Researcher: The target is a bacterial Ig-like domain-containing protein from Bacteroidales, possibly just one domain of it: MLETYINSLDIRMELEDSIFSMYPDTLHMNIINNSDYKLLTGSRYSMKYFESGIWKSISQLENTIWADVEIPVDPQSSRGSDAILFIRNLKPGRYRIEKEFSIVIPTIKRSPNNIRITLSDEFILK

The starting design is a 64-residue minibinder: SNLTKEEQLAAIDQEMVNTHNEYPRTKKEMKKAGASDAELAELRKQNLEIMDGLFDQFFDVEDQ

Structure prediction before any mutation:
């Protein structure tokens, strides 16, 4: 995998707020694309909960039916993205929201040109 | 020839990083030397062509 090169592209996802004292309805995020490539994502996200030194998946999201949308992020730009929290009664603690993105590579004569990456950020629910 | 698949992939990955980092340095030097917009556009085109070739090489090795 092209991990070193991909990490050099400065592609990030950042939460607008990272500490909540009440259960939020929506996580507001910014996707920052400082690369020369277009990114594609959708509505799907996953979440993990940090417990006893381990990030554990929140399995309820694995069975969610996600809207079939394609959301582009242009080269050298940023875009807001909202994650509606479907799961209620999350316990206080440390969480990580994760989203998969495709980096669009213009022309390759073999397999699909997209490279898939996961962007994430953490938040705390008090 | 004597490199493993993993070593070949790592070498291509490093060459992509090197190309990515060198482009802005070359662009800056050309601007200082008075390069035209057309010359800068040609540099950008050449850089993208190099990168496309590196992706092609990477996936060729990966598919082996």
């Amino acid at each position: 995998m092209l991990e070193t090169y991909i990490n050099s592209l400065d592609i990030r996802m950042e939460l607008e707020d990272s500490i909540f004292s009440m259960y939020p309805d929506t996580l507001h995020m910014n996707i920052i694309n400082n690369s020369d490539y277009k990114l594609l994502t959708g509505s799907r996200y996953s979440m993990k909960y940090f417990e006893s030194g381990i990030w554990k998946s929140i399995s309820q999201l694995e069975n969610t039916i996600w809207a079939d949308v394609e959301i582009p992020v242009d080269p050298q730009s940023s875009r807001g993205s909202d994650a509606i929290l479907f799961i209620r009664n999350l316990k206080p603690g440390r969480y990580r929201i994760e989203k998969e993105f495709s980096i669009v590579i213009p022309t390759i004569k073999r397999s699909p040109n997209n490279i898939r990456i996961t962007l994430s950020d953490e938040f705390i629910l008090k | 020839s004597n490199l493993t698949k993993e070593e070949q992939l790592a070498a291509i990955d490093q060459e992509m990083v090197n190309t990515h980092n060198e482009y802005p340095r070359t662009k800056k030097e050309m601007k200082k030397a008075g390069a035209s917009d057309a010359e800068l556009a040609e540099l950008r085109k050449q850089n993208l062509e190099i990168m496309d070739g590196l992706f092609d090489q990477f996936f060729d090795v990966e598919d082996q």

Where do they meet?

Modeller: Binder helix 1 lies against target L2 and the helical residues T4, Y5 and S8. Helix 2 also covers L2 and Y5, and reaches M1, I115 and the loop from I105 to R110. All structures and binding outcomes here are predicted, not measured. Each variant is compared with the best design so far, the template.

Researcher: What does M16Y do in helix 1?

Modeller: It is expected to reduce affinity. M16 rests against target L2 and Y5, whereas the tyrosine variant has no reliable placement. A rigid ring may not fit where a flexible chain does. M16 stays.

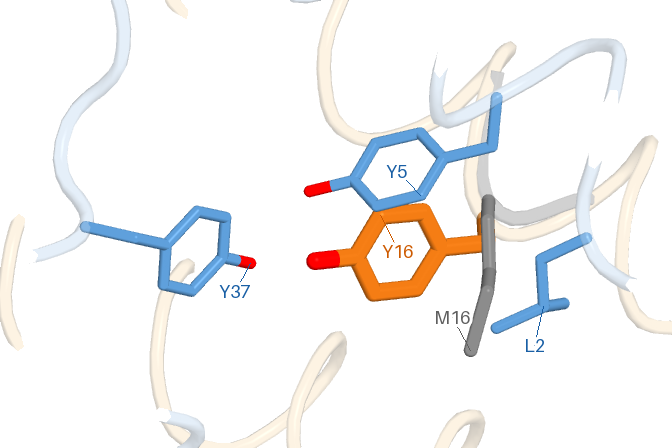
M16Y near target L2, Y5 and Y37, overlaid on the template's pose, with the old side chain gray, the new one orange and target residues blue. In every panel, a dashed line is a polar contact in that particular model; the discussion ignores those that don't recur across predictions.

Researcher: And D60E, in helix 2?

Modeller: Predicted affinity hardly moves, so the template stands. D60 forms a salt bridge with target R110, which the longer glutamate only grazes. That pairing seems to matter little.

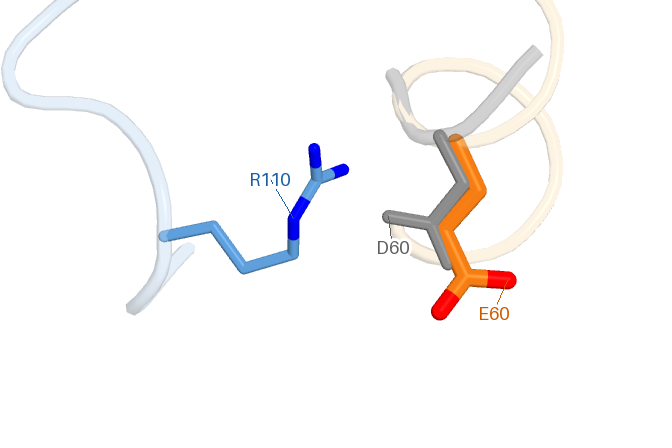
D60E beside target R110.

Researcher: What about D52L, also in helix 2?

Modeller: The modelled interaction gets stronger. Aspartate skims target I105, P106 and T107, while leucine settles against P106 and I108, plausibly suiting these nonpolar residues better than a charge does. Binder D56 also gains a hydrogen bond to the I108 backbone, and F59 reaches T107. L52 joins the template.

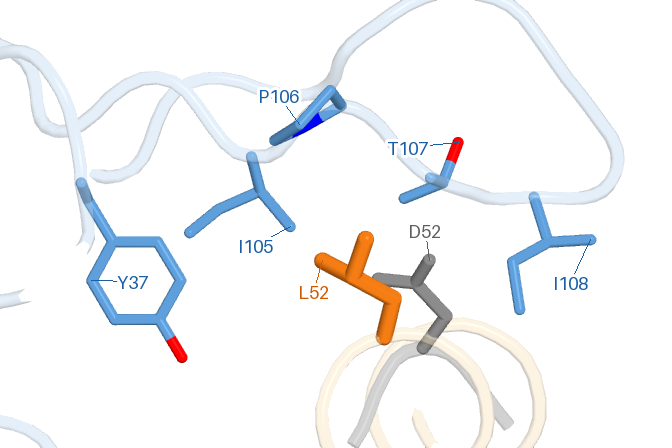
D52L with target Y37 and I105 to I108.

Researcher: Suppose M51V, F58W and D60E come together.

Modeller: Expected affinity is about the same, and none is kept. V51 still meets target Y5, and W58 still covers M1 and L2. E60 loses the salt bridge that D60 makes with K109 in this template. Binder H20 gains a hydrogen bond to the target's S8 backbone while D56 loses its bond to I108, so effects may cancel.

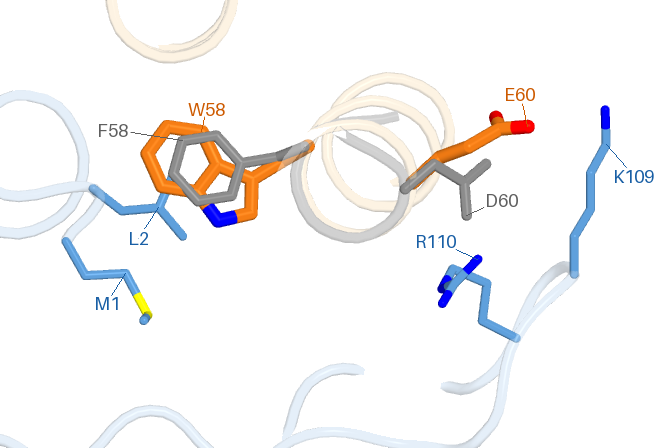
F58W and D60E with target M1, L2, K109 and R110.

Researcher: How does D56L fare in helix 2?

Modeller: The modelled interaction is essentially unchanged, so D56 remains. Aspartate hydrogen-bonds to the backbone of target I108 and K109. Leucine's side chain cannot, and in a different binder pose it touches I108, N113, N114 and I115, which may compensate.

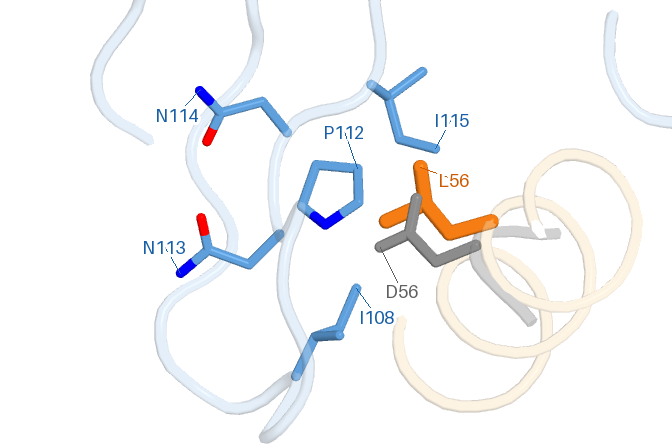
D56L near target I108 and P112 to I115, with the old binder overlaid on the new pose.

Researcher: What of V17K in helix 1, with R44D and L52Q in helix 2?

Modeller: Together they are expected to reduce affinity, and are dropped. K17 keeps target T4 and Y5 and adds S8. D44 forfeits arginine's salt bridge to target D36, and Q52 puts a polar amide against P106 and I108. Binder F55 also loses I115. No single mutation can be blamed.

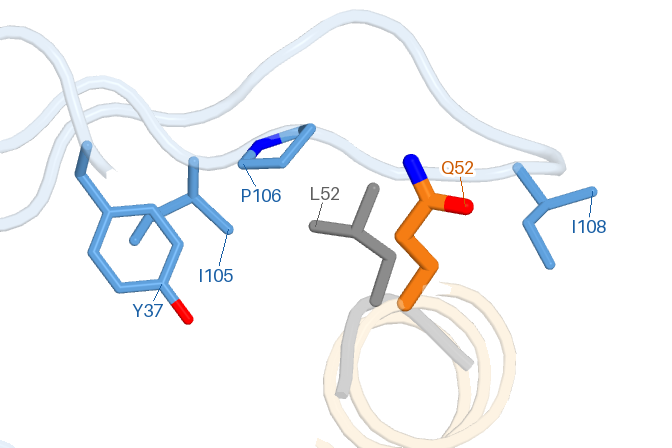
L52Q with target Y37, I105, P106 and I108.

Researcher: And F58W, F59T and D60E?

Modeller: The modelled interaction gets weaker, leaving the template as it is. W58 retains target M1 and L2, but T59 gives up the phenylalanine's contacts with T107, R110 and N113. E60 merely brushes K109, and binder D56 loses its bonds to the loop backbone. The other two mutations appeared in a neutral variant, so F59T is the likeliest cause, though it isn't isolated.

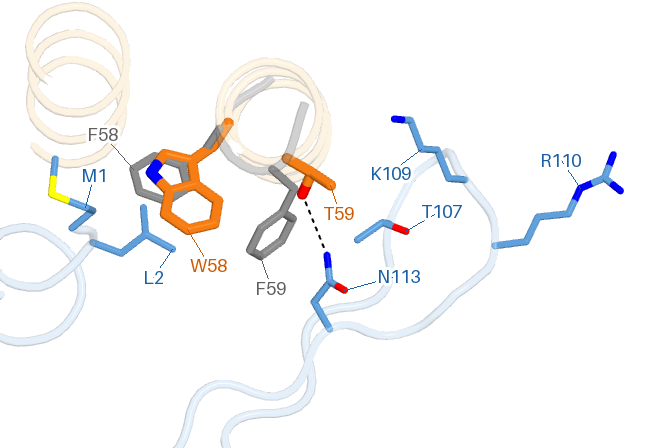
F59T and F58W with target M1, L2, T107, K109, R110 and N113.

Researcher: What happens with V17F alone?

Modeller: It is expected to enhance affinity and is carried forward. Valine touches target T4 and Y5, whereas phenylalanine spans T4 and S8, a helical turn apart, probably covering more surface. Binder D13 adds a hydrogen bond to the target's E3 backbone.

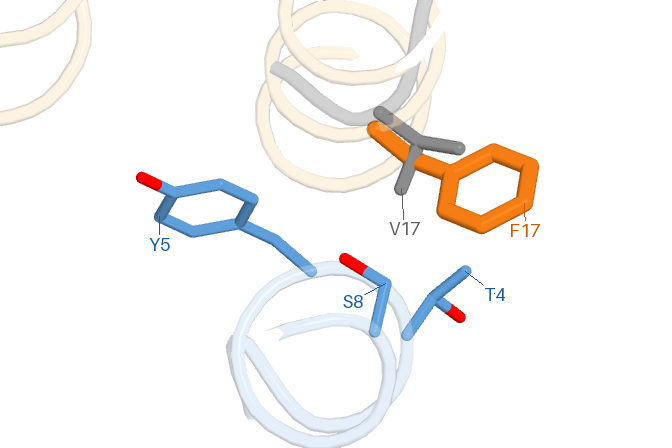
V17F with target T4, Y5 and S8.

Researcher: Does L48I, in helix 2, make a difference?

Modeller: The modelled interaction gets weaker, so L48 stays. Leucine lightly touches target D36 and Y37, and isoleucine makes no lasting contact. The salt bridges from binder R44 to D36 and from D60 to K109 also disappear. Branching nearer the backbone may alter how the helix sits.

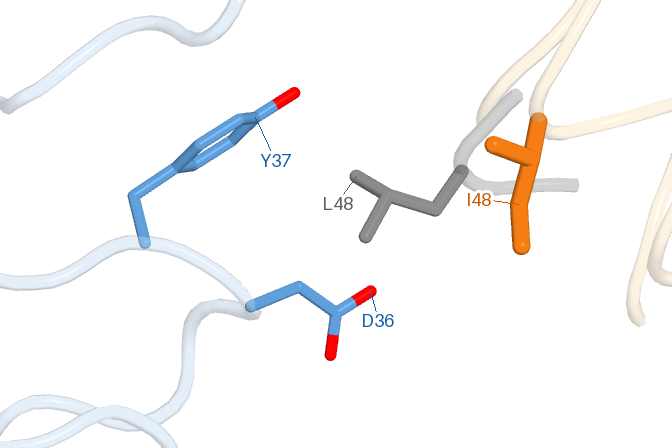
L48I near target D36 and Y37.

Researcher: What about F17L?

Modeller: This is expected to reduce affinity. Leucine holds target T4 but lets go of S8, suggesting that the ring's reach matters beyond hydrophobicity alone. The template keeps F17.

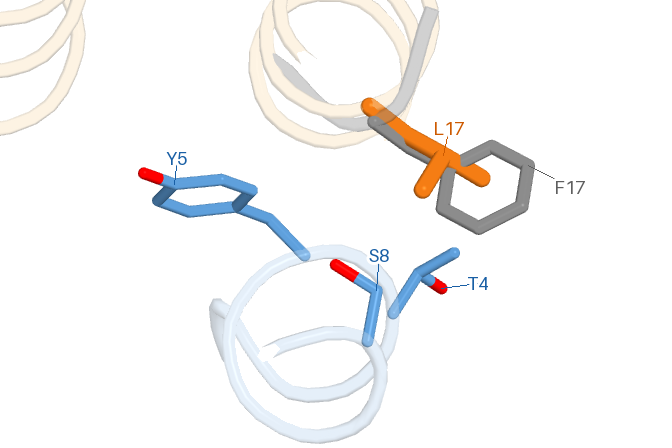
F17L with target T4, Y5 and S8.

Researcher: And H20L, further along helix 1?

Modeller: The modelled interaction gets much weaker, and H20 is retained. Histidine lies against target Y5 and S8 and hydrogen-bonds to the S8 backbone. With leucine, no dependable pose emerges, so the position may need a side chain that can both pack and donate a hydrogen bond.

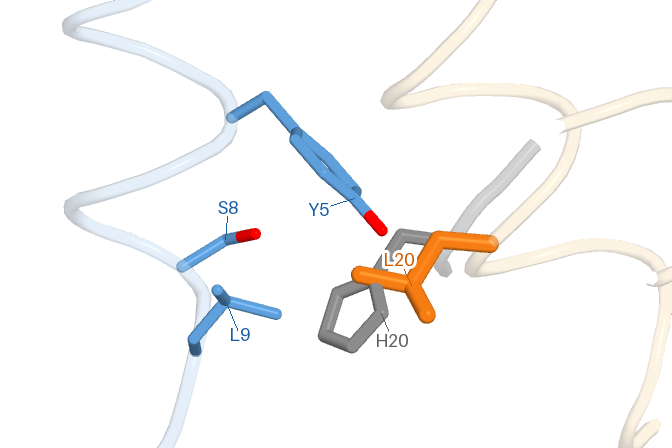
H20L with target Y5, S8 and L9.

Researcher: How about F55Y in helix 2?

Modeller: It is expected to reduce affinity sharply. F55 nestles among target L2, Y5, Y37, I105 and I115. Tyrosine loses Y5 and Y37, and binder F59 slips off T107. This hydrophobic pocket probably cannot accommodate the hydroxyl, so F55 stays.

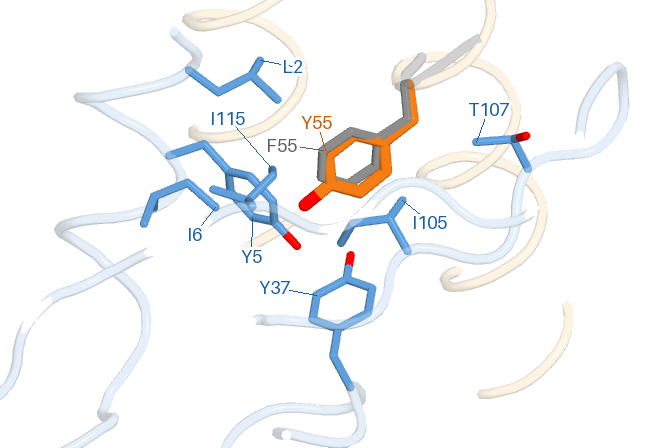
F55Y among target L2, Y5, I6, Y37, I105, T107 and I115.

Researcher: And F58I, a turn later?

Modeller: The modelled interaction gets weaker. Phenylalanine covers target M1 and L2, but the smaller isoleucine reaches only L2, presumably burying less nonpolar surface. It isn't adopted.

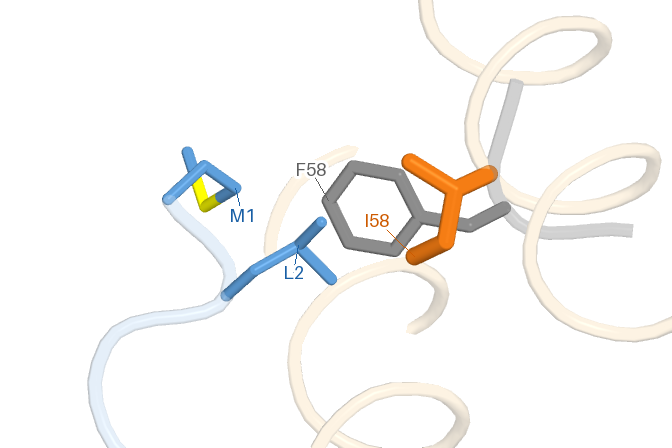
F58I with target M1 and L2.

Researcher: What does M16Y do on the current template?

Modeller: It is expected to reduce affinity greatly. Methionine's contacts with target L2 and Y5 again give way to an uncertain pose, so crowding remains only a guess. M16 is kept.

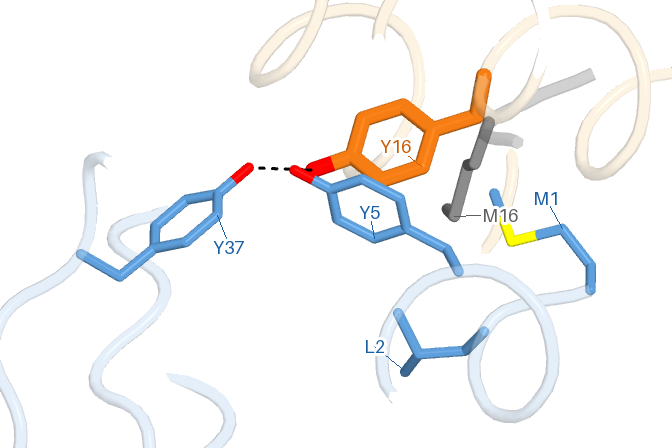
M16Y near target M1, L2, Y5 and Y37.

Researcher: Take P24K in helix 1, with L48F and D56E in helix 2.

Modeller: The modelled interaction gets stronger, and all three enter the template. K24 just reaches target S8, where proline had no stable contact, and removing proline may favor the helix. F48 leans on Y37 more fully than leucine does. E56 stays against K109 but lacks aspartate's backbone bonds. Binder H20 gains target L9, and F59 gains I115. The credit can't be divided.

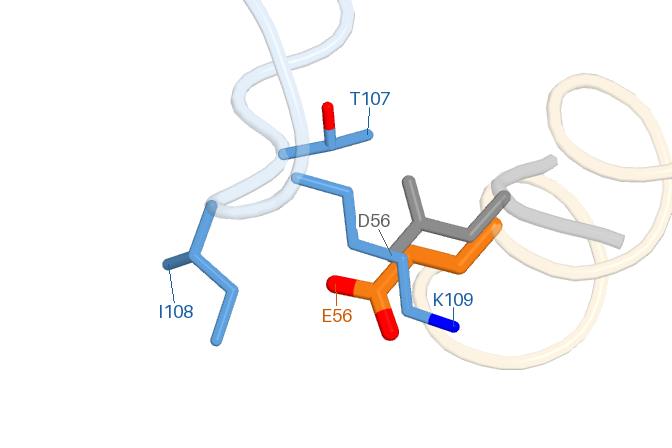
D56E with target T107, I108 and K109.

Researcher: What about H20R, F48A and F58L together?

Modeller: They are expected to reduce affinity and are set aside. R20 preserves contact with target Y5, S8 and L9 and hydrogen-bonds to the S8 and L9 backbone. However, A48 loses Y37 and L58 loses M1. Removing those rings may outweigh the new bonds, though arginine's own effect is unknown.

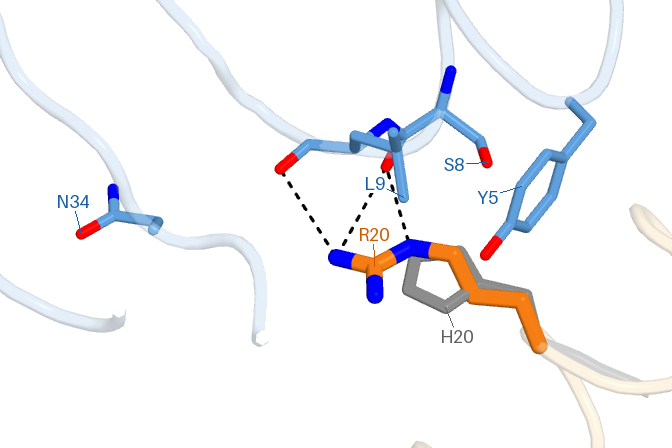
H20R with target Y5, S8, L9 and N34.

Researcher: And K27I, in helix 1?

Modeller: This one is expected to enhance affinity, and it joins the template. Neither lysine nor isoleucine has a persistent target contact, although binder Y23 now meets target D36. The effect may be indirect, as the contacts at 27 don't explain it.

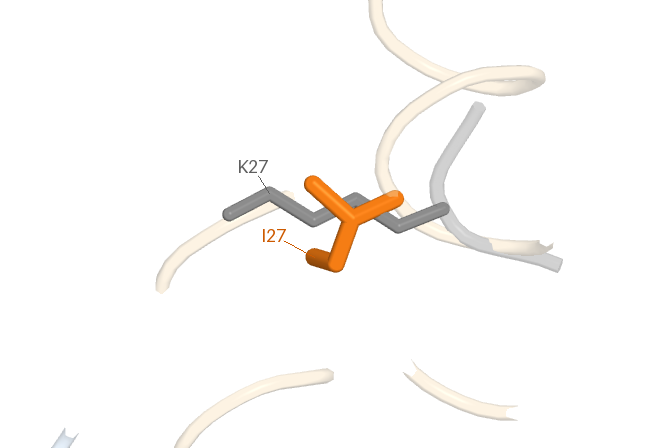
K27I, with no target residue close enough to draw.

Researcher: What does F48M do?

Modeller: The modelled interaction stays about level, so F48 remains. Phenylalanine here touches target D36, Y37 and P106, and methionine keeps D36 and Y37. Binder H20 gains a backbone bond to S8, while E56 loses its bond to I108 and E62 its salt bridge to R110. An aromatic ring seems optional here.

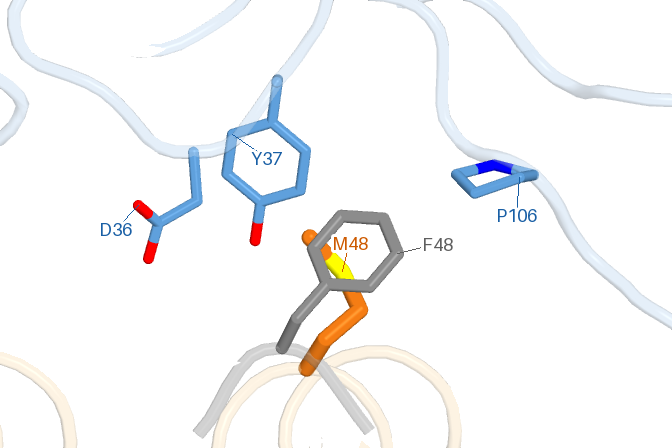
F48M with target D36, Y37 and P106.

Researcher: Which design comes out best overall?

Modeller: The one carrying V17F, P24K, K27I, L48F, D52L and D56E. Its modelled interaction is much stronger than the starting design's, and its interface is confidently predicted.

Its sequence is: SNLTKEEQLAAIDQEMFNTHNEYKRTIKEMKKAGASDAELAELRKQNFEIMLGLFEQFFDVEDQ

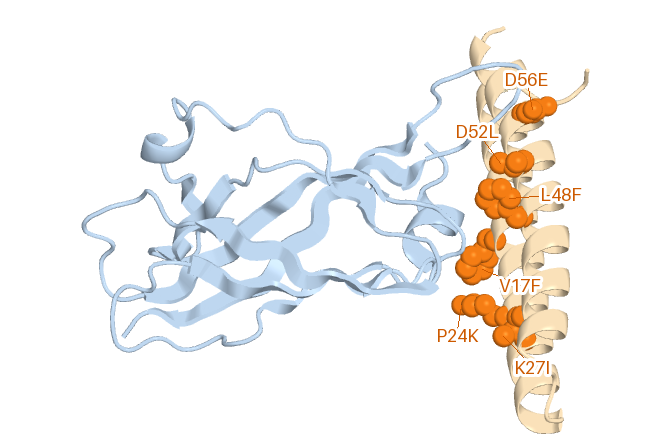
The final complex, with the target pale blue, the binder pale orange and side chains that differ from the start as orange spheres.

Researcher: So what does this target want from a binder?

Modeller: The predictions favor a hydrophobic core with polar edges. On binder helix 1, D13 hydrogen-bonds to the start of the target helix, flexible M16 meets Y5, F17 spans T4 to S8, and H20 offers a polar ring by S8 and L9. Away from the target, isoleucine is preferred to lysine at 27.

On helix 2, they favor phenylalanine at 55 in the pocket around target L2, Y5 and I105, and an aromatic at 58 over M1 and L2. Leucine suits 52 beside P106, phenylalanine or methionine suits 48 beside Y37, and probably a ring suits 59 by T107. At the rim, binder R44 pairs with target D36, and acidic residues face K109 and R110, though the salt bridge from 60 seems dispensable.

The clearest things to avoid are tyrosine at 16 or 55 and leucine at 20, followed by aspartate at 52, isoleucine at 48, and smaller aliphatic side chains at 17 or 58.